# Side-chain swaps in a minibinder against an archaeal DUF192 protein

The target is a DUF192 domain-containing protein from a Micrarchaeota archaeon.

Target sequence: MIVENKRNGKKVTCEKACTPLSQIRGLMFRREVIPILFDFFRDDIHPIHSFFVPSAFYAIYISSSGEVVDKFRVVPSELHRQNSGPARYLLEIDEKRAAWFKKGDRVVLDARMENT

Starting minibinder: SEDELYDAFGDVFDEAEGLDDEEAFEAVQEAFQEVASAPGGRPSPAVVRRFEAALKRVLRSMRPYLSPEGRAALEIMLEKVDEPFEEVIRKLQ

In silico complex, binder last:
Amino acid sequence: MIVENKRNGKKVTCEKACTPLSQIRGLMFRREVIPILFDFFRDDIHPIHSFFVPSAFYAIYISSSGEVVDKFRVVPSELHRQNSGPARYLLEIDEKRAAWFKKGDRVVLDARMENT
Amino acid sequence: SEDELYDAFGDVFDEAEGLDDEEAFEAVQEAFQEVASAPGGRPSPAVVRRFEAALKRVLRSMRPYLSPEGRAALEIMLEKVDEPFEEVIRKLQ
């Protein structure tokens, strides 16, 4: 599953989180921050937490039209954080690759993910 | 070691990939919605404890899917869940 930024051509291969268990887990109990793409199936406010996530990561929220609507750093053991504007997707990613994305960027999600 | 423990935790989630306990999943979503919607961004200790309980319920639901090694790791995970939540509750004061 690939997220491509149209502004700079950067591509990120992601694990897909579209089931309840995968979304509950996220980065929980993972030693390294791996790219995970969440699909919430509708534009909305989607709060997240970082319990049992040992490393800081970046939350990049993407609308159903492929626009990056929010980007912020999450540290371990935050009770909750959330997007400020509606988004369907969330990319949880490491700091180095998070630098490839800015609010307002357009992204394309590879068709290997099935939308439901 | 800590690294080996996290590897074992990852294996627990892999073994339980087929888990389909809709009620347990809904309990987590509902409990976390209470956390996220709390007035002033400060949920009560009771709300945080309900979220912790809901997470533990999902973890326990994984048990039938696990190997003996996975079940041992799950017990350690359940023990480790309490500490971060008690720390957060203390900070909420």
């Amino acid at each position: 599953m690939i997220v491509e930024n149209k502004r700079n051509g950067k591509k990120v291969t992601c694990e897909k989180a579209c089931t309840p268990l995968s979304q509950i887990r996220g980065l929980m109990f993972r030693r390294e921050v791996i790219p995970i793409l969440f699909d919430f199936f509708r534009d909305d406010i989607h709060p997240i937490h970082s319990f049992f996530v040992p490393s800081a990561f970046y939350a990049i929220y993407i609308s159903s039209s492929g626009e990056v609507v929010d980007k912020f750093r999450v540290v371990p053991s935050e009770l909750h954080r959330q997007n400020s504007g509606p988004a369907r997707y969330l990319l949880e990613i490491d700091e180095k690759r998070a630098a490839w994305f800015k609010k307002g960027d357009r992204v394309v999600l590879d068709a290997r993910m099935e939308n439901t | 070691s800590e690294d080996e423990l996290y590897d074992a935790f990852g294996d627990v989630f892999d073994e339980a990939e087929g888990l389909d306990d809709e009620e347990a999943f809904e309990a987590v979503q509902e409990a976390f919605q209470e956390v996220a919607s709390a007035p002033g961004g400060r949920p009560s200790p009771a709300v945080v404890r309900r979220f912790e309980a809901a997470l533990k319920r999902v973890l326990r639901s994984m048990r039938p899917y696990l190997s003996p090694e996975g079940r041992a790791a799950l017990e350690i995970m359940l023990e480790k869940v309490d500490e971060p939540f008690e720390e957060v509750i203390r900070k909420l004061q």

Nothing here is measured in a laboratory: all structures and outcomes are computed predictions.

## 1. G10A/F13Y

In binder helix 1, G10 grazes target R25 and F29, while F13 packs against target L21, R25 and F29. Against the incumbent (the best design so far, on which each mutant is built), the predicted binding advantage goes to the incumbent. Both positions lose F29, and binder F51 loses target F51. Poorer burial of the F29 ring may be responsible, through either swap.

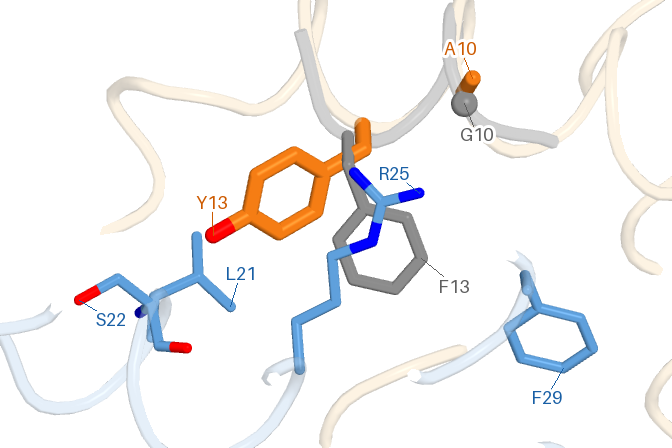
G10A/F13Y with target L21, S22, R25 and F29; close-ups show old side chains in gray, new ones in orange and target residues in blue. The close-ups each come from a single predicted structure, whose polar contacts are dashed; the text follows the consensus of the predictions, so the two can differ.

## 2. D3A/F13A

Also in helix 1, D3 lies against target R31, and F13 spans L21, R25 and F29. Given these swaps, the binder is expected to bind far worse. A3 only grazes R31, A13 only grazes R25, and binder L19 loses target L21. Removing both a large hydrophobic ring and an acid beside an arginine probably explains the drop.

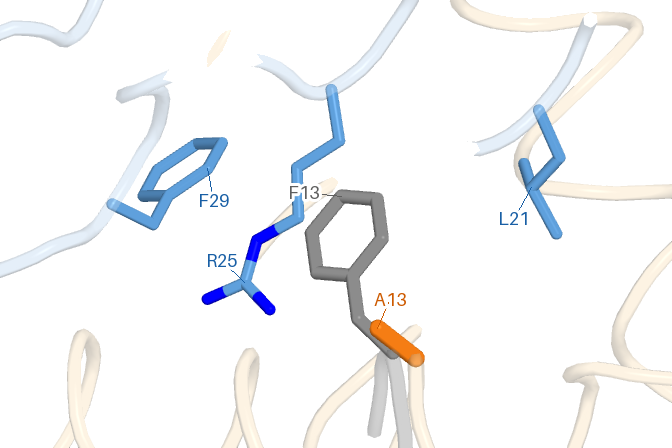
F13A with target L21, R25 and F29.

## 3. P84K

Binder P84, in helix 4, rests on target F51 and F52. Predicted binding strength for P84K is higher than the incumbent's. Lysine keeps both contacts and hydrogen-bonds to target S77, although binder Y6 loses target P54 and binder V88 loses target L79. Its chain seems well suited to lying along the rings while reaching a polar partner. This mutant becomes the incumbent.

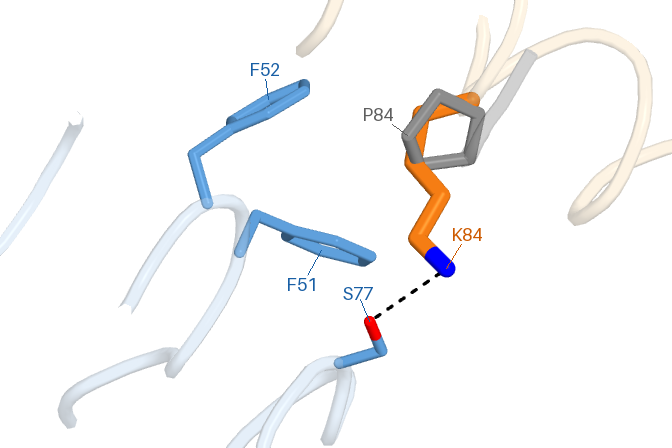
P84K with target F51, F52 and S77.

## 4. A36M/K84E

A36, in binder helix 2, touches target P47 and H80; K84 contacts target F51, F52 and S77. Versus the incumbent, this mutant is predicted to be the weaker binder. M36 adds target Q82 and E84 keeps lysine's partners, so the contacts do not explain the decline. Either methionine's bulk or the charge reversal could contribute.

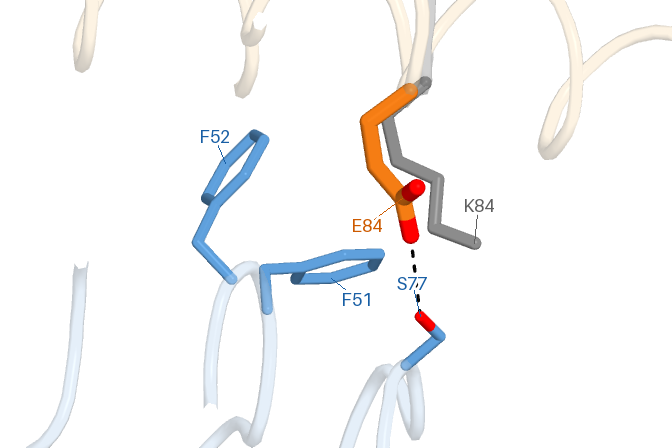
K84E with target F51, F52 and S77.

## 5. A53R

A53, in binder helix 3, has no lasting contact with the target. Between A53R and the incumbent, predicted binding is roughly a tie. Arginine finds no partner either, which probably accounts for the indifference. Alanine stays.

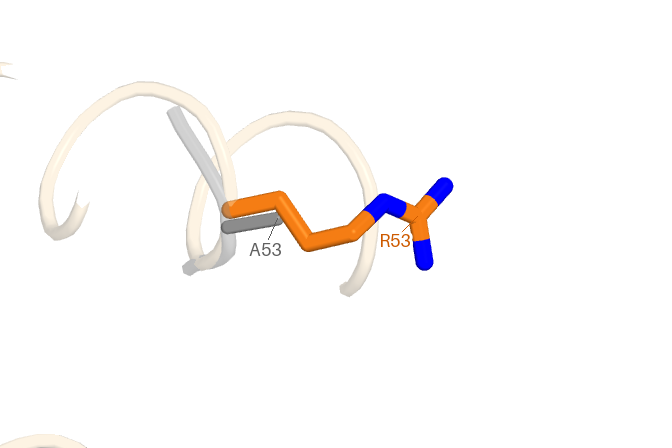
A53R, with no target residue near enough to draw.

## 6. V28H/V47A

V28, in binder helix 2, packs against target I24, while V47 in helix 3 makes no persistent target contact. With these swaps, the binder is expected to bind better. H28 still meets I24, A47 remains uninvolved, and the backbone of binder G41 gains a hydrogen bond to target H80. A small repositioning of that loop may help, but neither swap can be credited alone. Both join the incumbent.

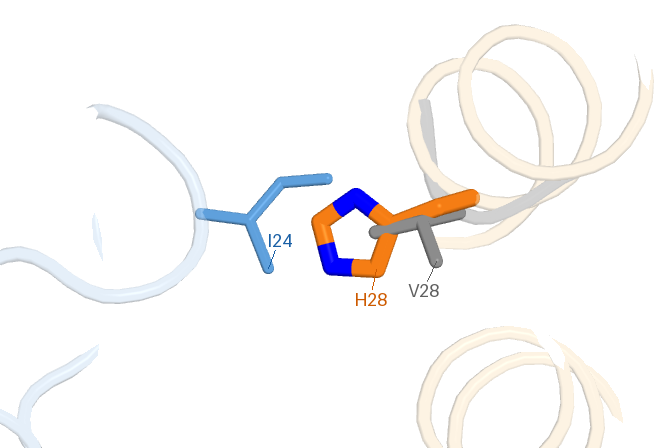
V28H with target I24.

## 7. F51W

Binder F51, in helix 3, lies against target H49. Computed binding strength for F51W is about level with the incumbent's. Tryptophan keeps H49 and also reaches target F51, suggesting room for a larger ring but little reward for it. Phenylalanine is retained.

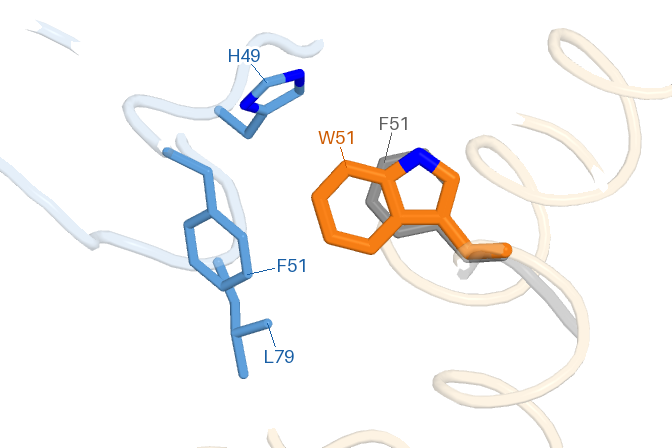
Binder F51W with target H49, F51 and L79.

## 8. F13L/F51Y

Binder F13 covers target L21, R25 and F29, and binder F51 touches target H49. This mutant is predicted to be a far weaker binder than the incumbent. L13 misses F29, while Y51 trades packing for a hydrogen bond to H49. Binder Y6 shifts from target R30 to P54, binder Q33 gains target P47, and binder F85 loses target F52. Every replacement of F13 forfeits F29, a plausible shared cause, although each comes with a second swap.

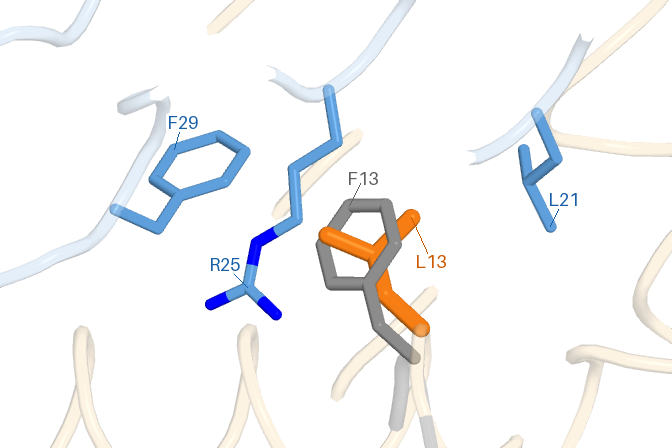
F13L with target L21, R25 and F29.

## 9. A16L/G41V

A16, in binder helix 1, grazes target L21; loop residue G41 hydrogen-bonds through its backbone to target H80. Predicted binding strongly favors the incumbent over this mutant. L16 packs no better, and V41 loses the hydrogen bond. Binder P39 gains target Q82 as binder V35 loses target L79. The loop may need a conformation that glycine adopts more easily than branched valine, though A16L could share the blame.

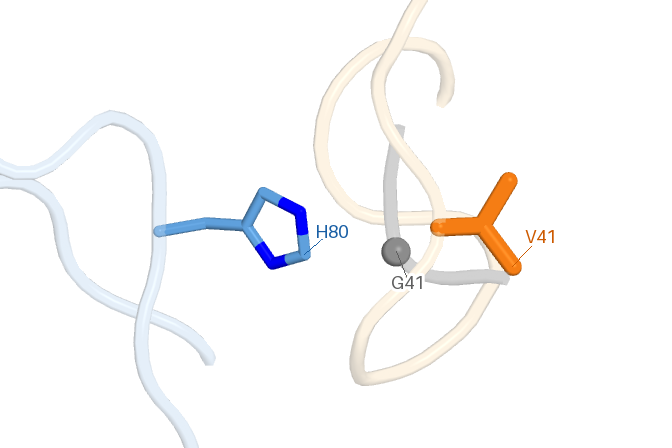
G41V with target H80.

## 10. F25Y/V88M

F25, in binder helix 2, sits against target P20, L21 and I24, and V88 in helix 4 touches target F51. Given these swaps, the binder is predicted to bind worse. Y25 keeps its partners and M88 adds target L79, so the contacts offer no explanation. A hydroxyl beside the nonpolar helix face is one possible cost.

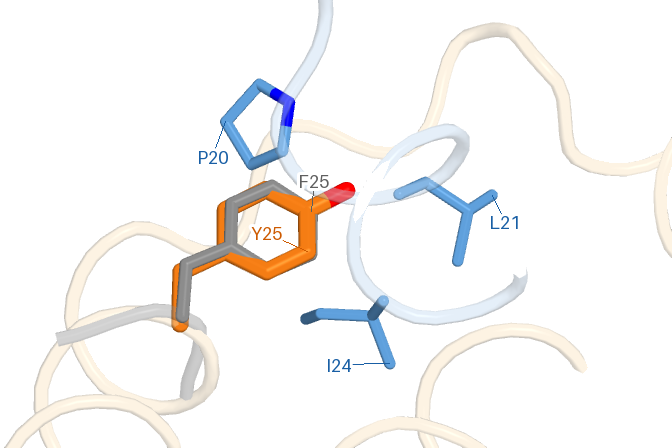
F25Y with target P20, L21 and I24.

## 11. E75A

E75, in binder helix 4, does not consistently touch the target. Modelled binding strength for E75A is about the same as the incumbent's. Alanine is equally uninvolved, so this charge appears unimportant to the interface. The swap is not kept.

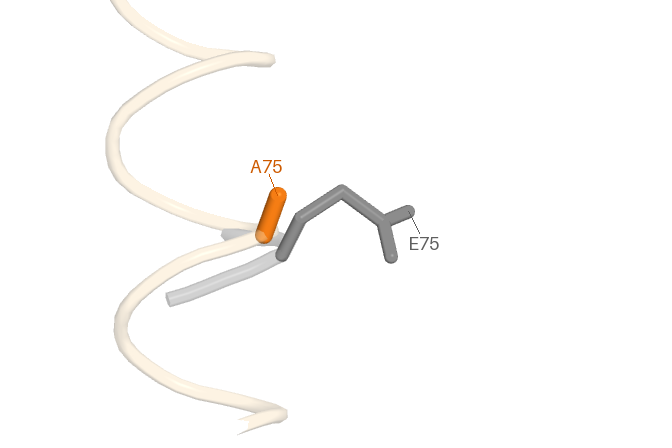
E75A, with no target residue within drawing range.

## 12. V58L

V58, in binder helix 3, packs against target I24. Versus the incumbent, V58L is predicted to be the weaker binder. Leucine touches the same residue and gains no other. Since both side chains are hydrophobic, the likely issue is shape, with compact valine fitting better.

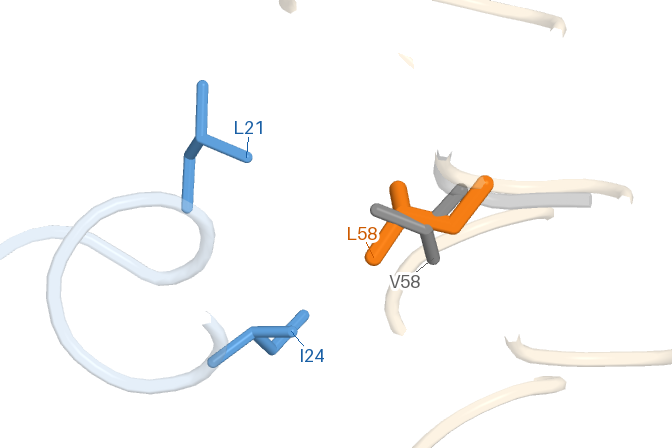
V58L with target L21 and I24.

## 13. K80L

K80, in binder helix 4, only brushes target F29 and F52. Comparing K80L with the incumbent gives a near tie in predicted binding. Leucine brushes the same rings, so added hydrophobicity apparently buys little without closer packing. Lysine remains.

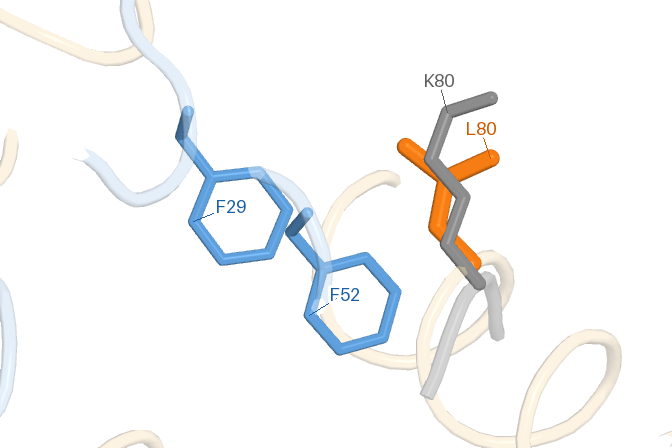
K80L with target F29 and F52.

## 14. M77W

M77, in binder helix 4, packs against target F29. With M77W, the binder is expected to bind far worse. Tryptophan keeps F29 and adds target F52, so no partner is missing. Its broad, rigid ring probably fits poorly where flexible methionine can adapt.

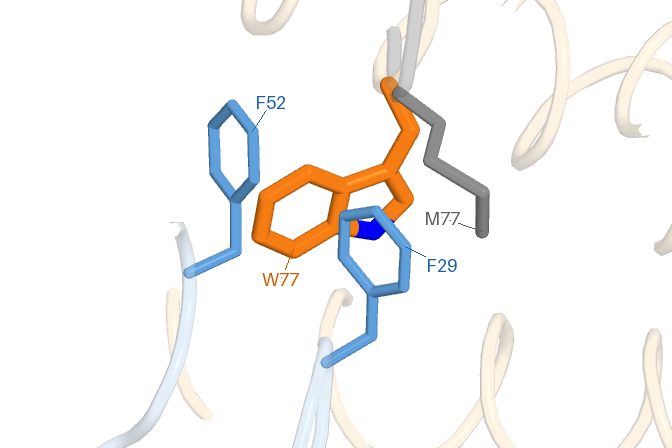
M77W with target F29 and F52.

## 15. L19V/M77N

Binder L19, in the loop after helix 1, packs against target L21, and M77 against target F29. Predicted binding strength for this mutant is far below the incumbent's. Both shorter side chains merely graze their partners. Binder F13 loses F29 and binder Y6 loses target R30, although binder D7 now packs against target R31. Thinner hydrophobic cover over L21 and F29 is the likely cause, with neither swap isolated.

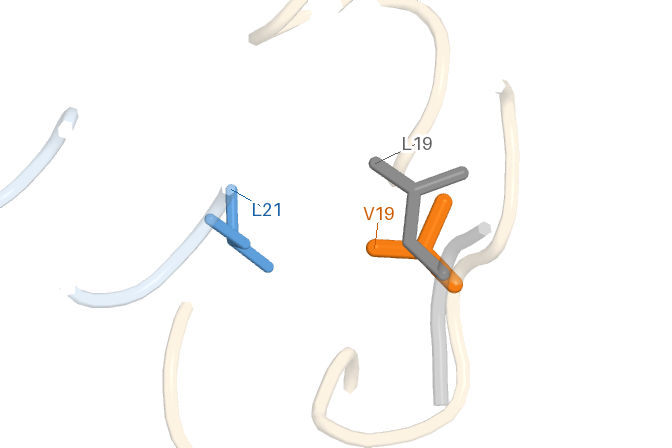
L19V with target L21.

## 16. K80M/V81Y

In binder helix 4, K80 skims target F29 and F52, while V81 packs against F52. This mutant is predicted to be a weaker binder than the incumbent. M80 packs against both rings, and Y81 reaches target M28, F29 and F52. However, binder F13 loses F29 and binder F85 loses F52, suggesting that the added bulk displaces useful contacts.

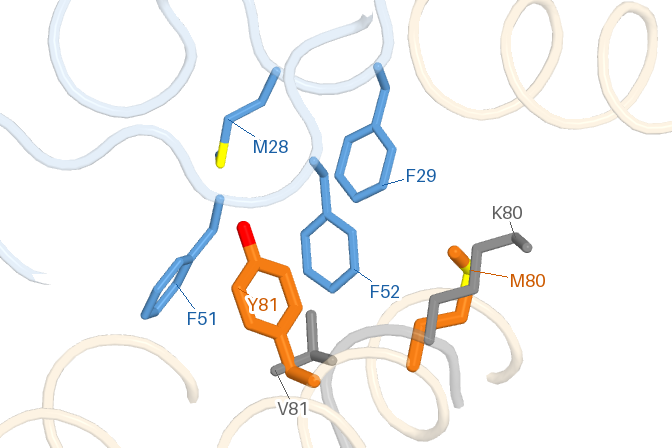
K80M/V81Y with target M28, F29, F51 and F52.

## The final design and the target's preferences

The best design carries V28H/V47A/P84K and is predicted to bind far better than the starting minibinder, with a confidently modelled interface.

Final sequence: SEDELYDAFGDVFDEAEGLDDEEAFEAHQEAFQEVASAPGGRPSPAAVRRFEAALKRVLRSMRPYLSPEGRAALEIMLEKVDEKFEEVIRKLQ

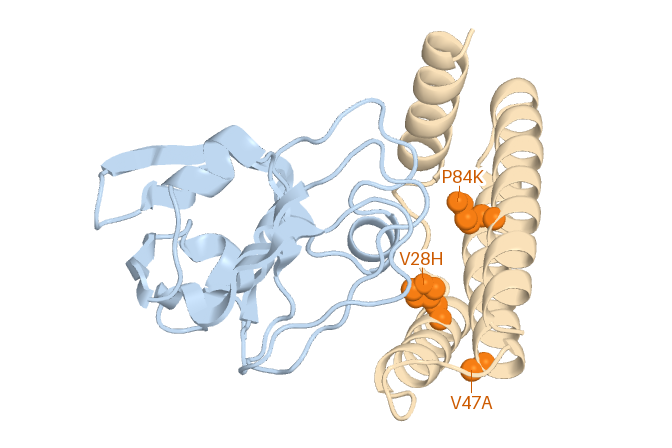
The final complex, with the target in pale blue, the binder in pale orange and side chains differing from the start as orange spheres.

The predictions favor closely fitted, mostly hydrophobic cover for target L21, I24 and F29. On the binder, that means phenylalanine at 13 and 25, leucine at 19, compact valine at 58 and flexible methionine at 77, with histidine accommodated at 28. Binder Y6 and F9 also cover F29, while binder F32 spans target P47, I48, H49 and H80, although these three positions are never varied.

Target F51 and F52 are covered by binder V81, K84, F85 and V88, with lysine preferred to proline at 84, where it also reaches target S77. Binder position 51 accepts phenylalanine or tryptophan beside target H49. The favored design also has binder D3 and D7 forming salt bridges with target R31, and glycine at 41 hydrogen-bonding to target H80.

The single swaps at binder positions 53, 75 and 80 make little predicted difference. The predictions discourage extra bulk at 58 and 77, and combinations that shorten hydrophobic anchors, disturb the G41 loop or separate binder F13 from target F29, even when new contacts appear elsewhere.